Researcher: This site mixes greasy side chains with backbone groups that need hydrogen-bond partners, so a binder must cover the first without stranding the second. The target is a TonB C-terminal domain-containing protein from Hymenobacter sp. DG25B, and the binder is a nanobody.

The target sequence is: MRQNYQTYQSLASTVTLRFRIIIMPDGSIKSSDLLDKEFSTDGTEYSSESSLLLEKEARKAIGTLRFAPANRQDTLLLPMKFNIQ

The starting nanobody is: EVQLVESGGGLVQPGGSLRLSCAASGRTSSIFRMGWYRQAPGKGRELVAGIRTYGSNTGYADSVKGRFTISRDNAKNTLYLQMNSLRPEDTAVYYCAFDSTYSPDPMLGDYDYWGQGTLVTVSS

Predicted structure:
């Protein structure tokens, strides 16, 4: 069951990066593609340079993920949320 | 789908302790954070503790720091909340929660899935 809340997010400046991650049957990552960026309604947009640095950090974090082996290739749609100042 | 089974709520005197448990079952491979919310009568829901499933980073609301400890058993997909030095203002329904959003901050943003809740009453 998913629920909405309003009180604890309203003051933070955030960005959500949404990736498509392709996972091979052995659990390794074949590819990670950035599909979308969403800034919070309470946040300040930041420079294109800061955006690229954040994307680099997100891909580094994706590289630390470990997936269990499976019978087939899999697709993970992964939202990643970061605090920005 | 993920199913959540909470337990451990009850009535306790001020200064007492309780340990809440949450067993998760089903498809848990996409869960990146687990946590506990609470909702006191007449108030909004508050995230009080969170933990990342990749790594061991934890976070707490200021109102519970030093008194509550979140932990998990990775092998059993079981989440715990140890609540010590309980106060009347800790009275609330406590909800186990899971999140499919990655974040380096376990306390940042909404969690996706919530349990049914377990009541904790702190009263003499």
């Amino acid at each position: 069951m998913r629920q909405n809340y309003q009180t604890y997010q309203s003051l933070a400046s955030t960005v959500t990066l949404r990736f498509r991650i392709i996972i091979m049957p052995d659990g390794s990552i074949k590819s990670s593609d950035l599909l979308d960026k969403e800034f919070s309604t309470d946040g300040t947009e930041y420079s294109s340079e800061s955006s690229l640095l954040l994307e680099k950090e997100a891909r580094k974090a994706i590289g630390t993920l470990r997936f269990a082996p499976a019978n087939r290739q899999d697709t993970l749609l992964l939202p990643m949320k970061f605090n920005i100042q | 789908e993920v199913q959540l089974v909470e337990s451990g709520g009850g009535l306790v005197q001020p200064g007492g302790s309780l340990r809440l448990s949450c067993a998760a079952s089903g498809r848990t491979s996409s869960i990146f954070r687990m946590g506990w919310y609470r909702q006191a009568p007449g108030k909004g829901r508050e995230l009080v503790a969170g933990i990342r499933t990749y790594g061991s980073n934890t976070g707490y609301a200021d109102s519970v720091k030093g008194r509550f400890t979140i932990s998990r058993d990775n092998a059993k997909n079981t989440l715990y909340l140890q609540m010590n030095s309980l106060r009347p203002e800790d009275t609330a329904v406590y909800y186990c929660a899971f999140d499919s959003t990655y974040s380096p901050d376990p306390m940042l943003g909404d969690y996706d899935y919530w349990g049914q809740g377990t009541l904790v009453t702190v009263s003499s």

Numbering runs sequentially along each chain, without an antibody scheme. How do they meet?

Modeller: Every structure and outcome here is a computed prediction, with no binding measurement behind it. The binder's CDR3 lies along the target strand from Pro79 to Asn83, while CDR1 and CDR2 reach the area around target Leu65.

Researcher: What does arginine 27 to isoleucine do in CDR1?

Modeller: Arg27 has no lasting contact with the target. The variant comes out behind the starting design in the prediction. The binder shifts: its Phe32 leaves target Leu65 and Leu78, its Ile31 meets Leu78, and target Lys81 gains a salt bridge from binder Asp99 but also a nearby positive charge from binder Arg33. The cost is probably indirect.

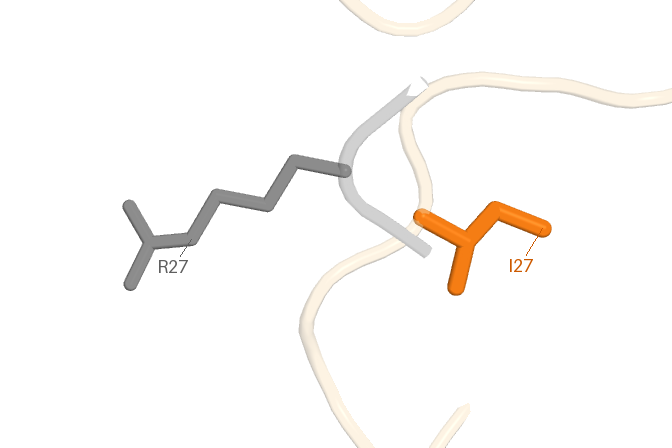
Arginine 27 to isoleucine, with the old binder laid onto the new pose, the old side chain gray, the new one orange, and no target residue (otherwise blue) close enough to draw. Throughout, dashed lines are the polar contacts of just the one model drawn; the discussion ignores those that don't recur across predictions.

Researcher: And leucine 108 to valine, in CDR3?

Modeller: Leu108 rests against target Thr14, Lys81, Phe82 and Asn83. Predicted binding is sharply reduced, and the binder can no longer be placed reliably. Valine is shorter and branches nearer the backbone, so it may fail to reach across that patch.

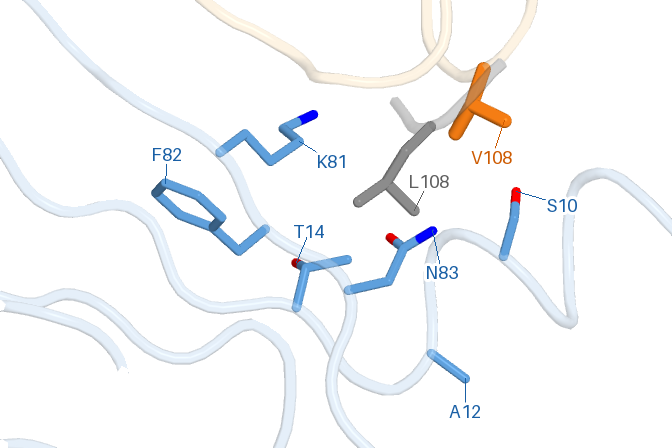
Leucine 108 to valine, with target residues including Thr14, Lys81, Phe82 and Asn83.

Researcher: What about serine 100 to valine, in the same loop?

Modeller: Ser100 only grazes target Leu78 and Pro79. The variant scores below the starting design. Valine makes no closer contact, so its extra hydrophobic surface seems to earn nothing, although binder Asp112 gains a salt bridge to target Arg2.

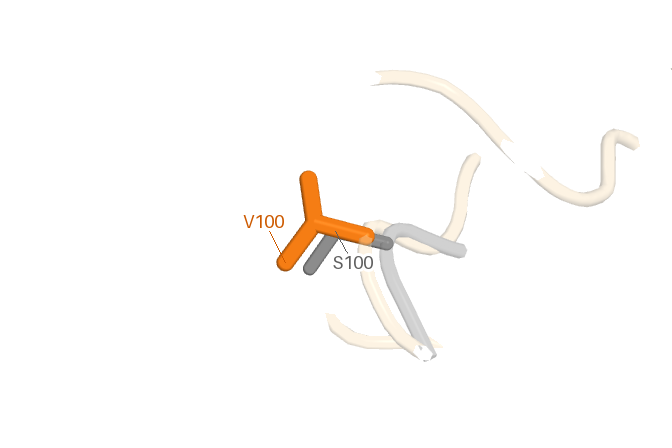
Serine 100 to valine, with no target residue near enough to draw.

Researcher: How does aspartate 112 to tryptophan fare?

Modeller: Asp112, late in CDR3, makes no consistent target contact. The substitution is predicted to destabilize the complex. Tryptophan reaches target Pro79, but the pose moves, suggesting that accommodating the ring costs more than the contact returns.

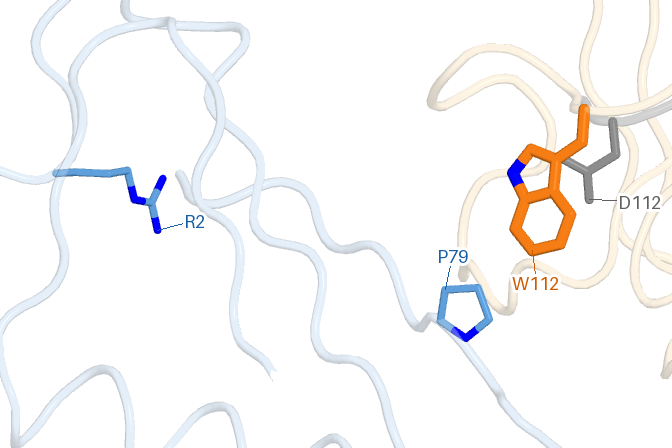
Aspartate 112 to tryptophan, with target Arg2 and Pro79.

Researcher: And aspartate 110 to leucine, also in CDR3?

Modeller: Asp110 lies against target Tyr5 and hydrogen-bonds to it through both backbone and side chain. This variant comes out far behind in the prediction, with no dependable binding arrangement. Leucine cannot replace the carboxylate's hydrogen bond, which may be what it lacks.

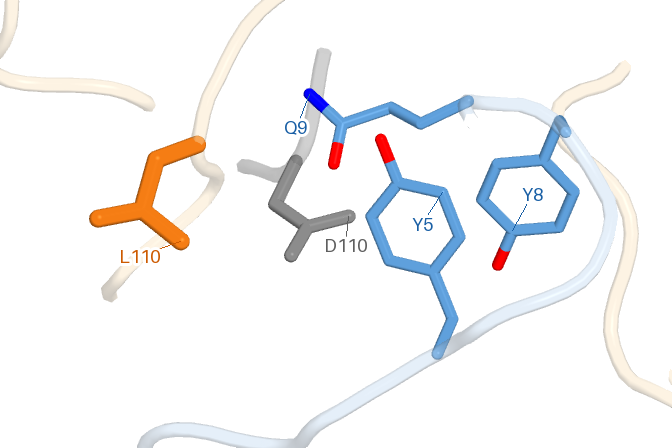
Aspartate 110 to leucine, laid onto the earlier pose, with target Tyr5, Tyr8 and Gln9.

Researcher: What happens with serine 103 to lysine?

Modeller: Ser103, in CDR3, hydrogen-bonds to the backbone of target Lys81. Lysine is expected to reduce affinity greatly, and the binder's placement becomes uncertain. A long chain probably cannot reproduce that close bond, and its positive charge may be unwelcome beside Lys81.

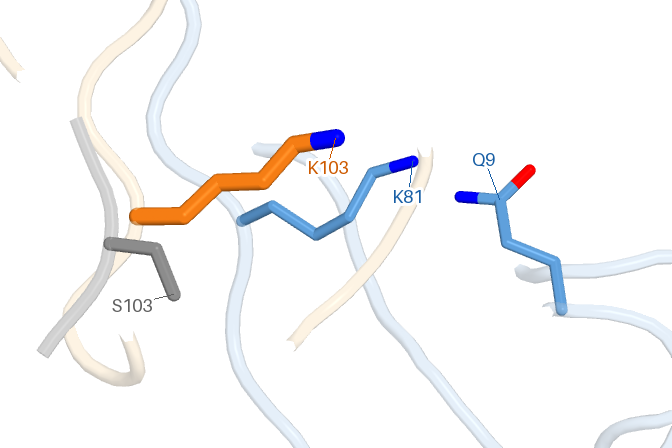
Serine 103 to lysine, laid onto the earlier pose, with target Gln9 and Lys81.

Researcher: In CDR2, what about arginine 52 to serine?

Modeller: Arg52 has no regular partner on the target. Predicted binding is essentially unchanged, so the starting design stays. The pose adjusts, bringing binder Ser103 against target Lys81 and letting binder Asp105 hydrogen-bond to target Asn83, with no evident net benefit. Ser52 itself stays out of the interface.

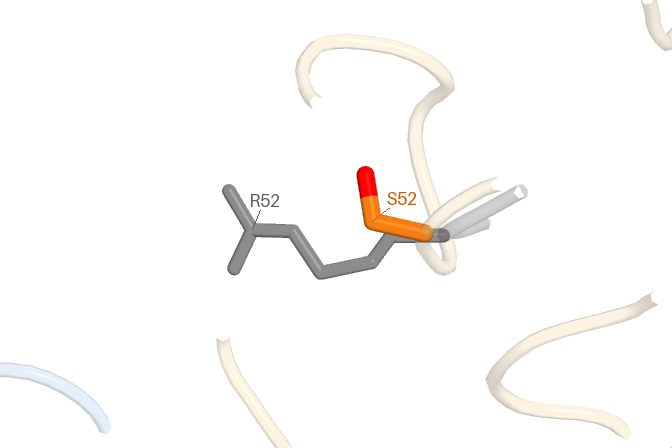
Arginine 52 to serine, with no target residue within drawing range.

Researcher: And serine 103 to glutamine?

Modeller: This replaces the hydroxyl that bonds to the target's Lys81 backbone. The variant scores below the starting design. Glutamine only brushes Lys81, and in the shifted pose binder Leu108 loses target Thr14, Lys81 and Phe82, though binder Arg27 gains a hydrogen bond to the target's Thr75 backbone. Polarity alone seems insufficient here, and length probably matters too.

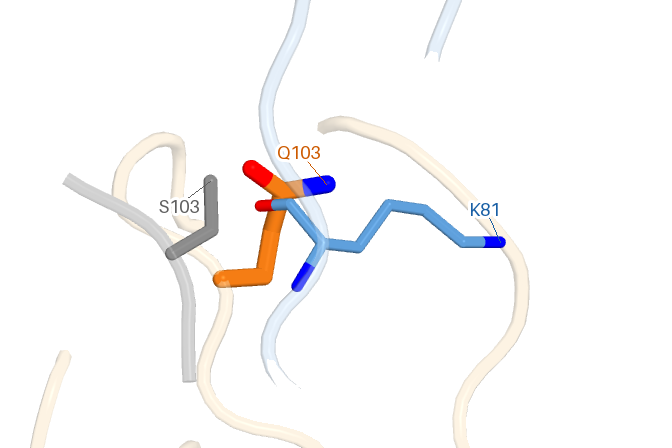
Serine 103 to glutamine, with target Lys81.

Researcher: What does aspartate 112 to leucine do?

Modeller: Asp112 again starts without a stable contact. The variant scores about level with the starting design and is not kept. Leucine finds no partner either, while a shift brings binder Phe32 onto target Phe67. The charge looks dispensable, so tryptophan's trouble here was more likely its bulk.

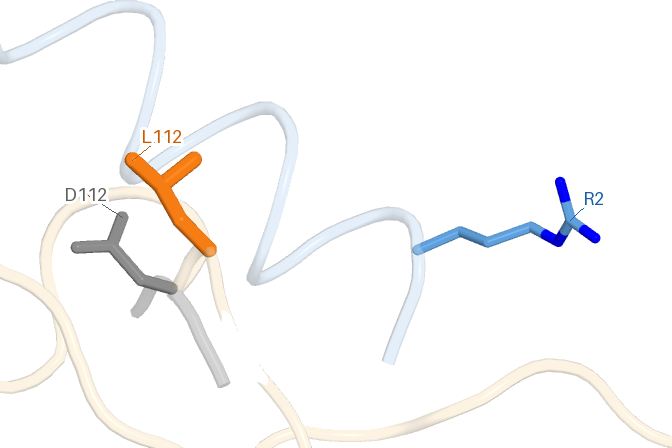
Aspartate 112 to leucine, with target Arg2.

Researcher: How about tyrosine 54 to glutamine, in CDR2?

Modeller: Tyr54 leans on target Leu65 and hydrogen-bonds to the backbone of target Arg66. The variant comes out ahead in the prediction and becomes the best design so far. Glutamine keeps both interactions in a shifted pose. Its flexible amide may meet the backbone more comfortably, but the contacts alone do not explain the gain.

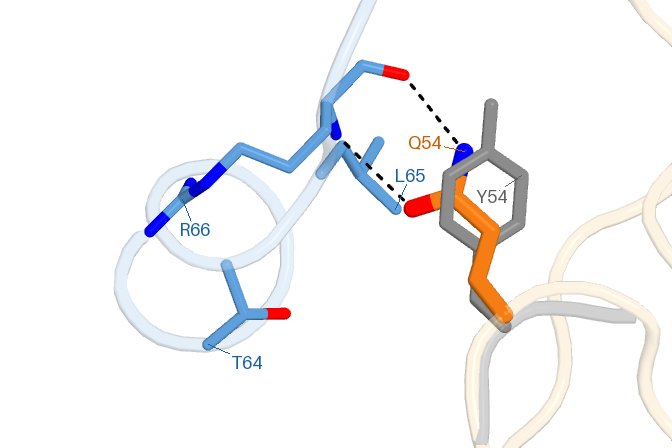
Tyrosine 54 to glutamine, with target Thr64, Leu65 and Arg66.

Researcher: With Gln54 carried forward, what does serine 100 to aspartate do?

Modeller: Ser100 still skims target Leu78 and Pro79. Predicted binding is reduced relative to the best design so far. The binder moves and aspartate settles against Pro79, where a carboxylate may give up water without finding a polar partner.

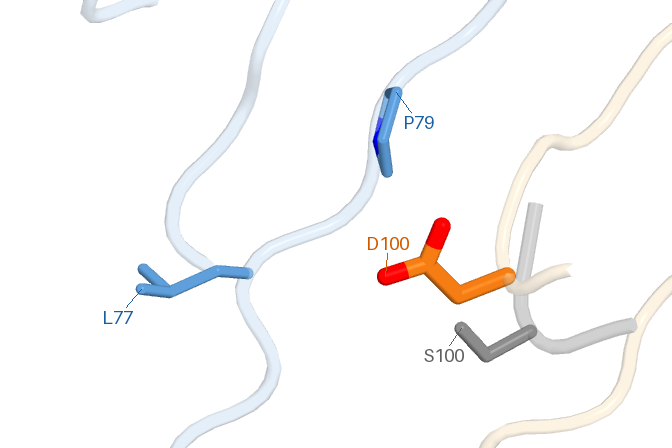
Serine 100 to aspartate, with target Leu77 and Pro79.

Researcher: And tyrosine 102 to tryptophan, in CDR3?

Modeller: Tyr102 now sits among target Ala61, Leu65, Leu78, Met80 and Phe82, and its backbone hydrogen-bonds to the backbones of target Pro79 and Lys81. The substitution is predicted to stabilize the complex and is kept. Tryptophan retains the backbone pairing and all those neighbours except Leu65. With no new partner to explain the gain, my inference is that the larger ring fills this hydrophobic patch better.

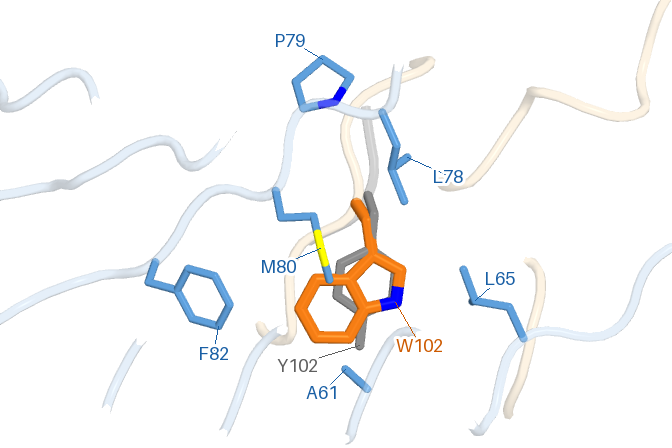
Tyrosine 102 to tryptophan, with target Ala61, Leu65, Leu78, Pro79, Met80 and Phe82.

Researcher: On top of Gln54 and Trp102, what about serine 30 to tyrosine?

Modeller: Ser30, in CDR1, makes only glancing contact with target Leu76. Tyrosine is expected to enhance affinity, and it joins the best design so far. It lies against target Ile23, Phe67, Asp74 and Leu76 and hydrogen-bonds to Asp74. A ring tipped with a hydroxyl plausibly suits a greasy patch with an acidic rim.

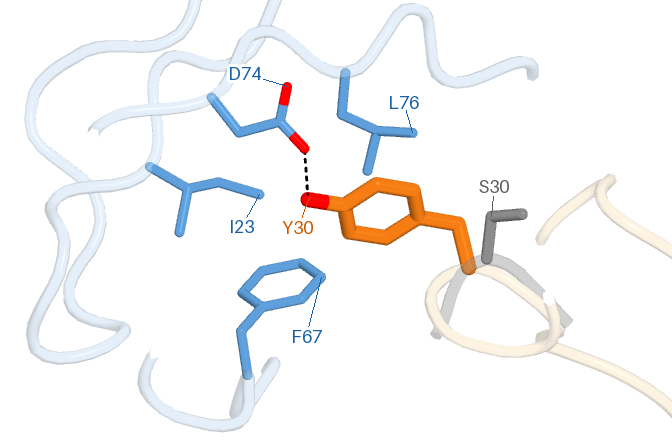
Serine 30 to tyrosine, with target Ile23, Phe67, Asp74 and Leu76.

Researcher: What does serine 100 to proline do to that design?

Modeller: Ser100 has its usual light contact with target Leu78 and Pro79. The variant comes out behind in the prediction. Proline touches them just as lightly, so the contacts offer no explanation. Its rigid ring and missing backbone NH might disturb the loop.

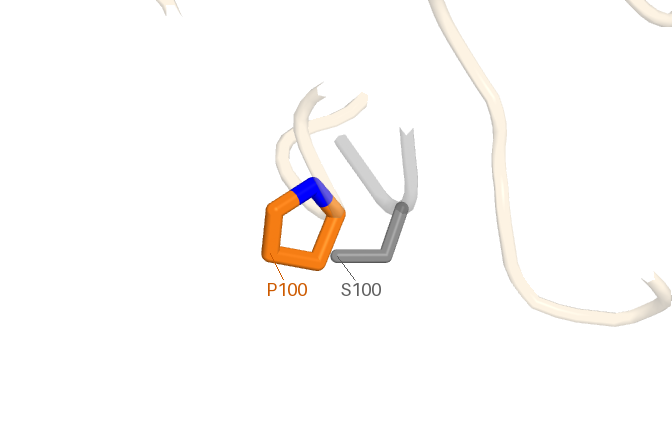
Serine 100 to proline, with no target residue close enough to show.

Researcher: And serine 103 to leucine?

Modeller: Ser103 still holds its hydrogen bond to the target's Lys81 backbone. The variant scores far below the best design so far. Leucine presses against Lys81 without that bond, binder Pro104 loses target Phe82, and binder Leu108 loses target Thr14 and Lys81. The added bulk probably lifts this stretch of CDR3 away.

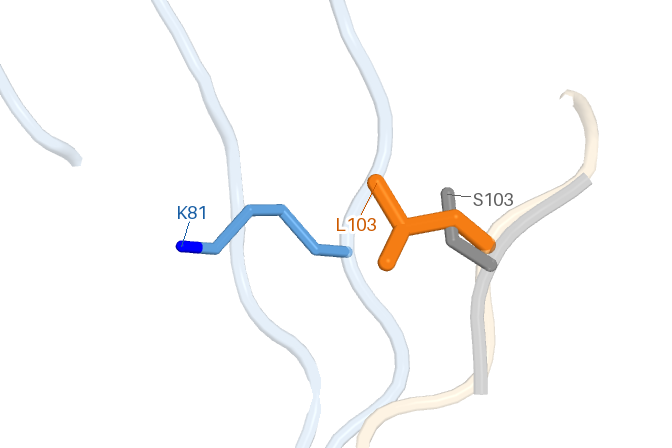
Serine 103 to leucine, with target Lys81.

Researcher: What about leucine 108 to proline?

Modeller: Leu108 still covers target Thr14, Lys81, Phe82 and Asn83. Proline is expected to reduce affinity and is not kept. It maintains no contact with the target, which suggests, as valine did, that this position needs leucine's reach.

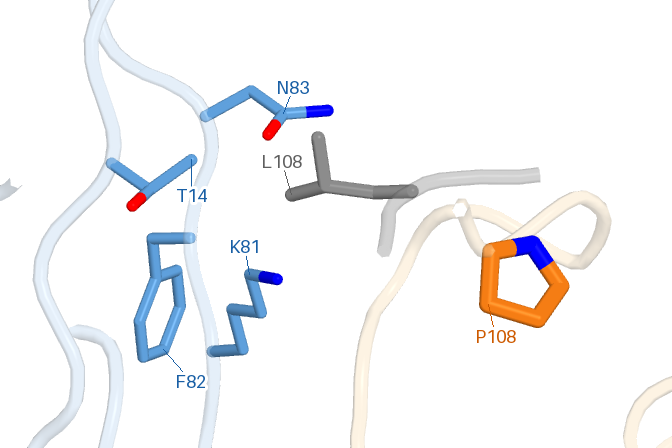
Leucine 108 to proline, with target Thr14, Lys81, Phe82 and Asn83.

Researcher: Which design is best overall?

Modeller: The one combining tyrosine 54 to glutamine, tyrosine 102 to tryptophan and serine 30 to tyrosine. It comes out far ahead of the start in the prediction, with a confidently modelled interface.

Its sequence is: EVQLVESGGGLVQPGGSLRLSCAASGRTSYIFRMGWYRQAPGKGRELVAGIRTQGSNTGYADSVKGRFTISRDNAKNTLYLQMNSLRPEDTAVYYCAFDSTWSPDPMLGDYDYWGQGTLVTVSS

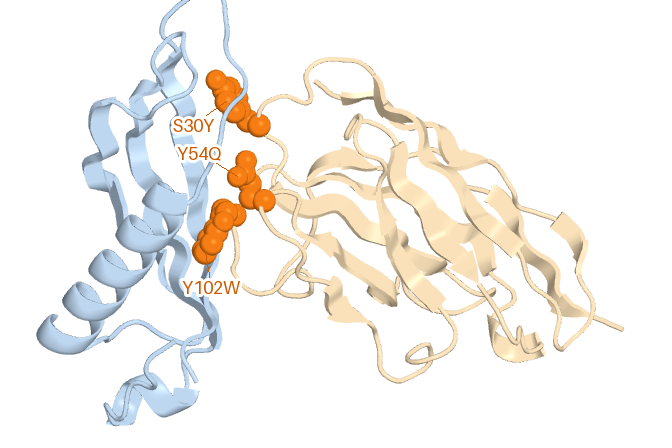
The whole final complex, with the target pale blue, the binder pale orange and the side chains that differ from the start as orange spheres.

Researcher: So what does this target want from a binder?

Modeller: The predictions favor a CDR3 paired backbone to backbone with target Pro79 and Lys81, carrying a large aromatic at binder position 102 against target Ala61, Met80 and Phe82. Binder Thr101 and Pro104 flank it along the strand. They also favor a small hydrogen-bonding serine at 103, a full-length leucine at 108, and aspartate over leucine at 110, although its contact with target Tyr5 is not evident in the final design.

In the other loops, they favor tyrosine at binder position 30 to cover the patch beside target Asp74, and glutamine at 54 to bond to the target's Arg66 backbone. Binder Phe32 covers target Leu65, Phe67, Leu76 and Leu78.

They argue against longer side chains at binder position 103, shorter ones at 108, valine, aspartate or proline at 100, isoleucine at 27 and tryptophan at 112. A new contact is not enough by itself: the favored substitutions suit their local patch while leaving the backbone hydrogen bonds intact.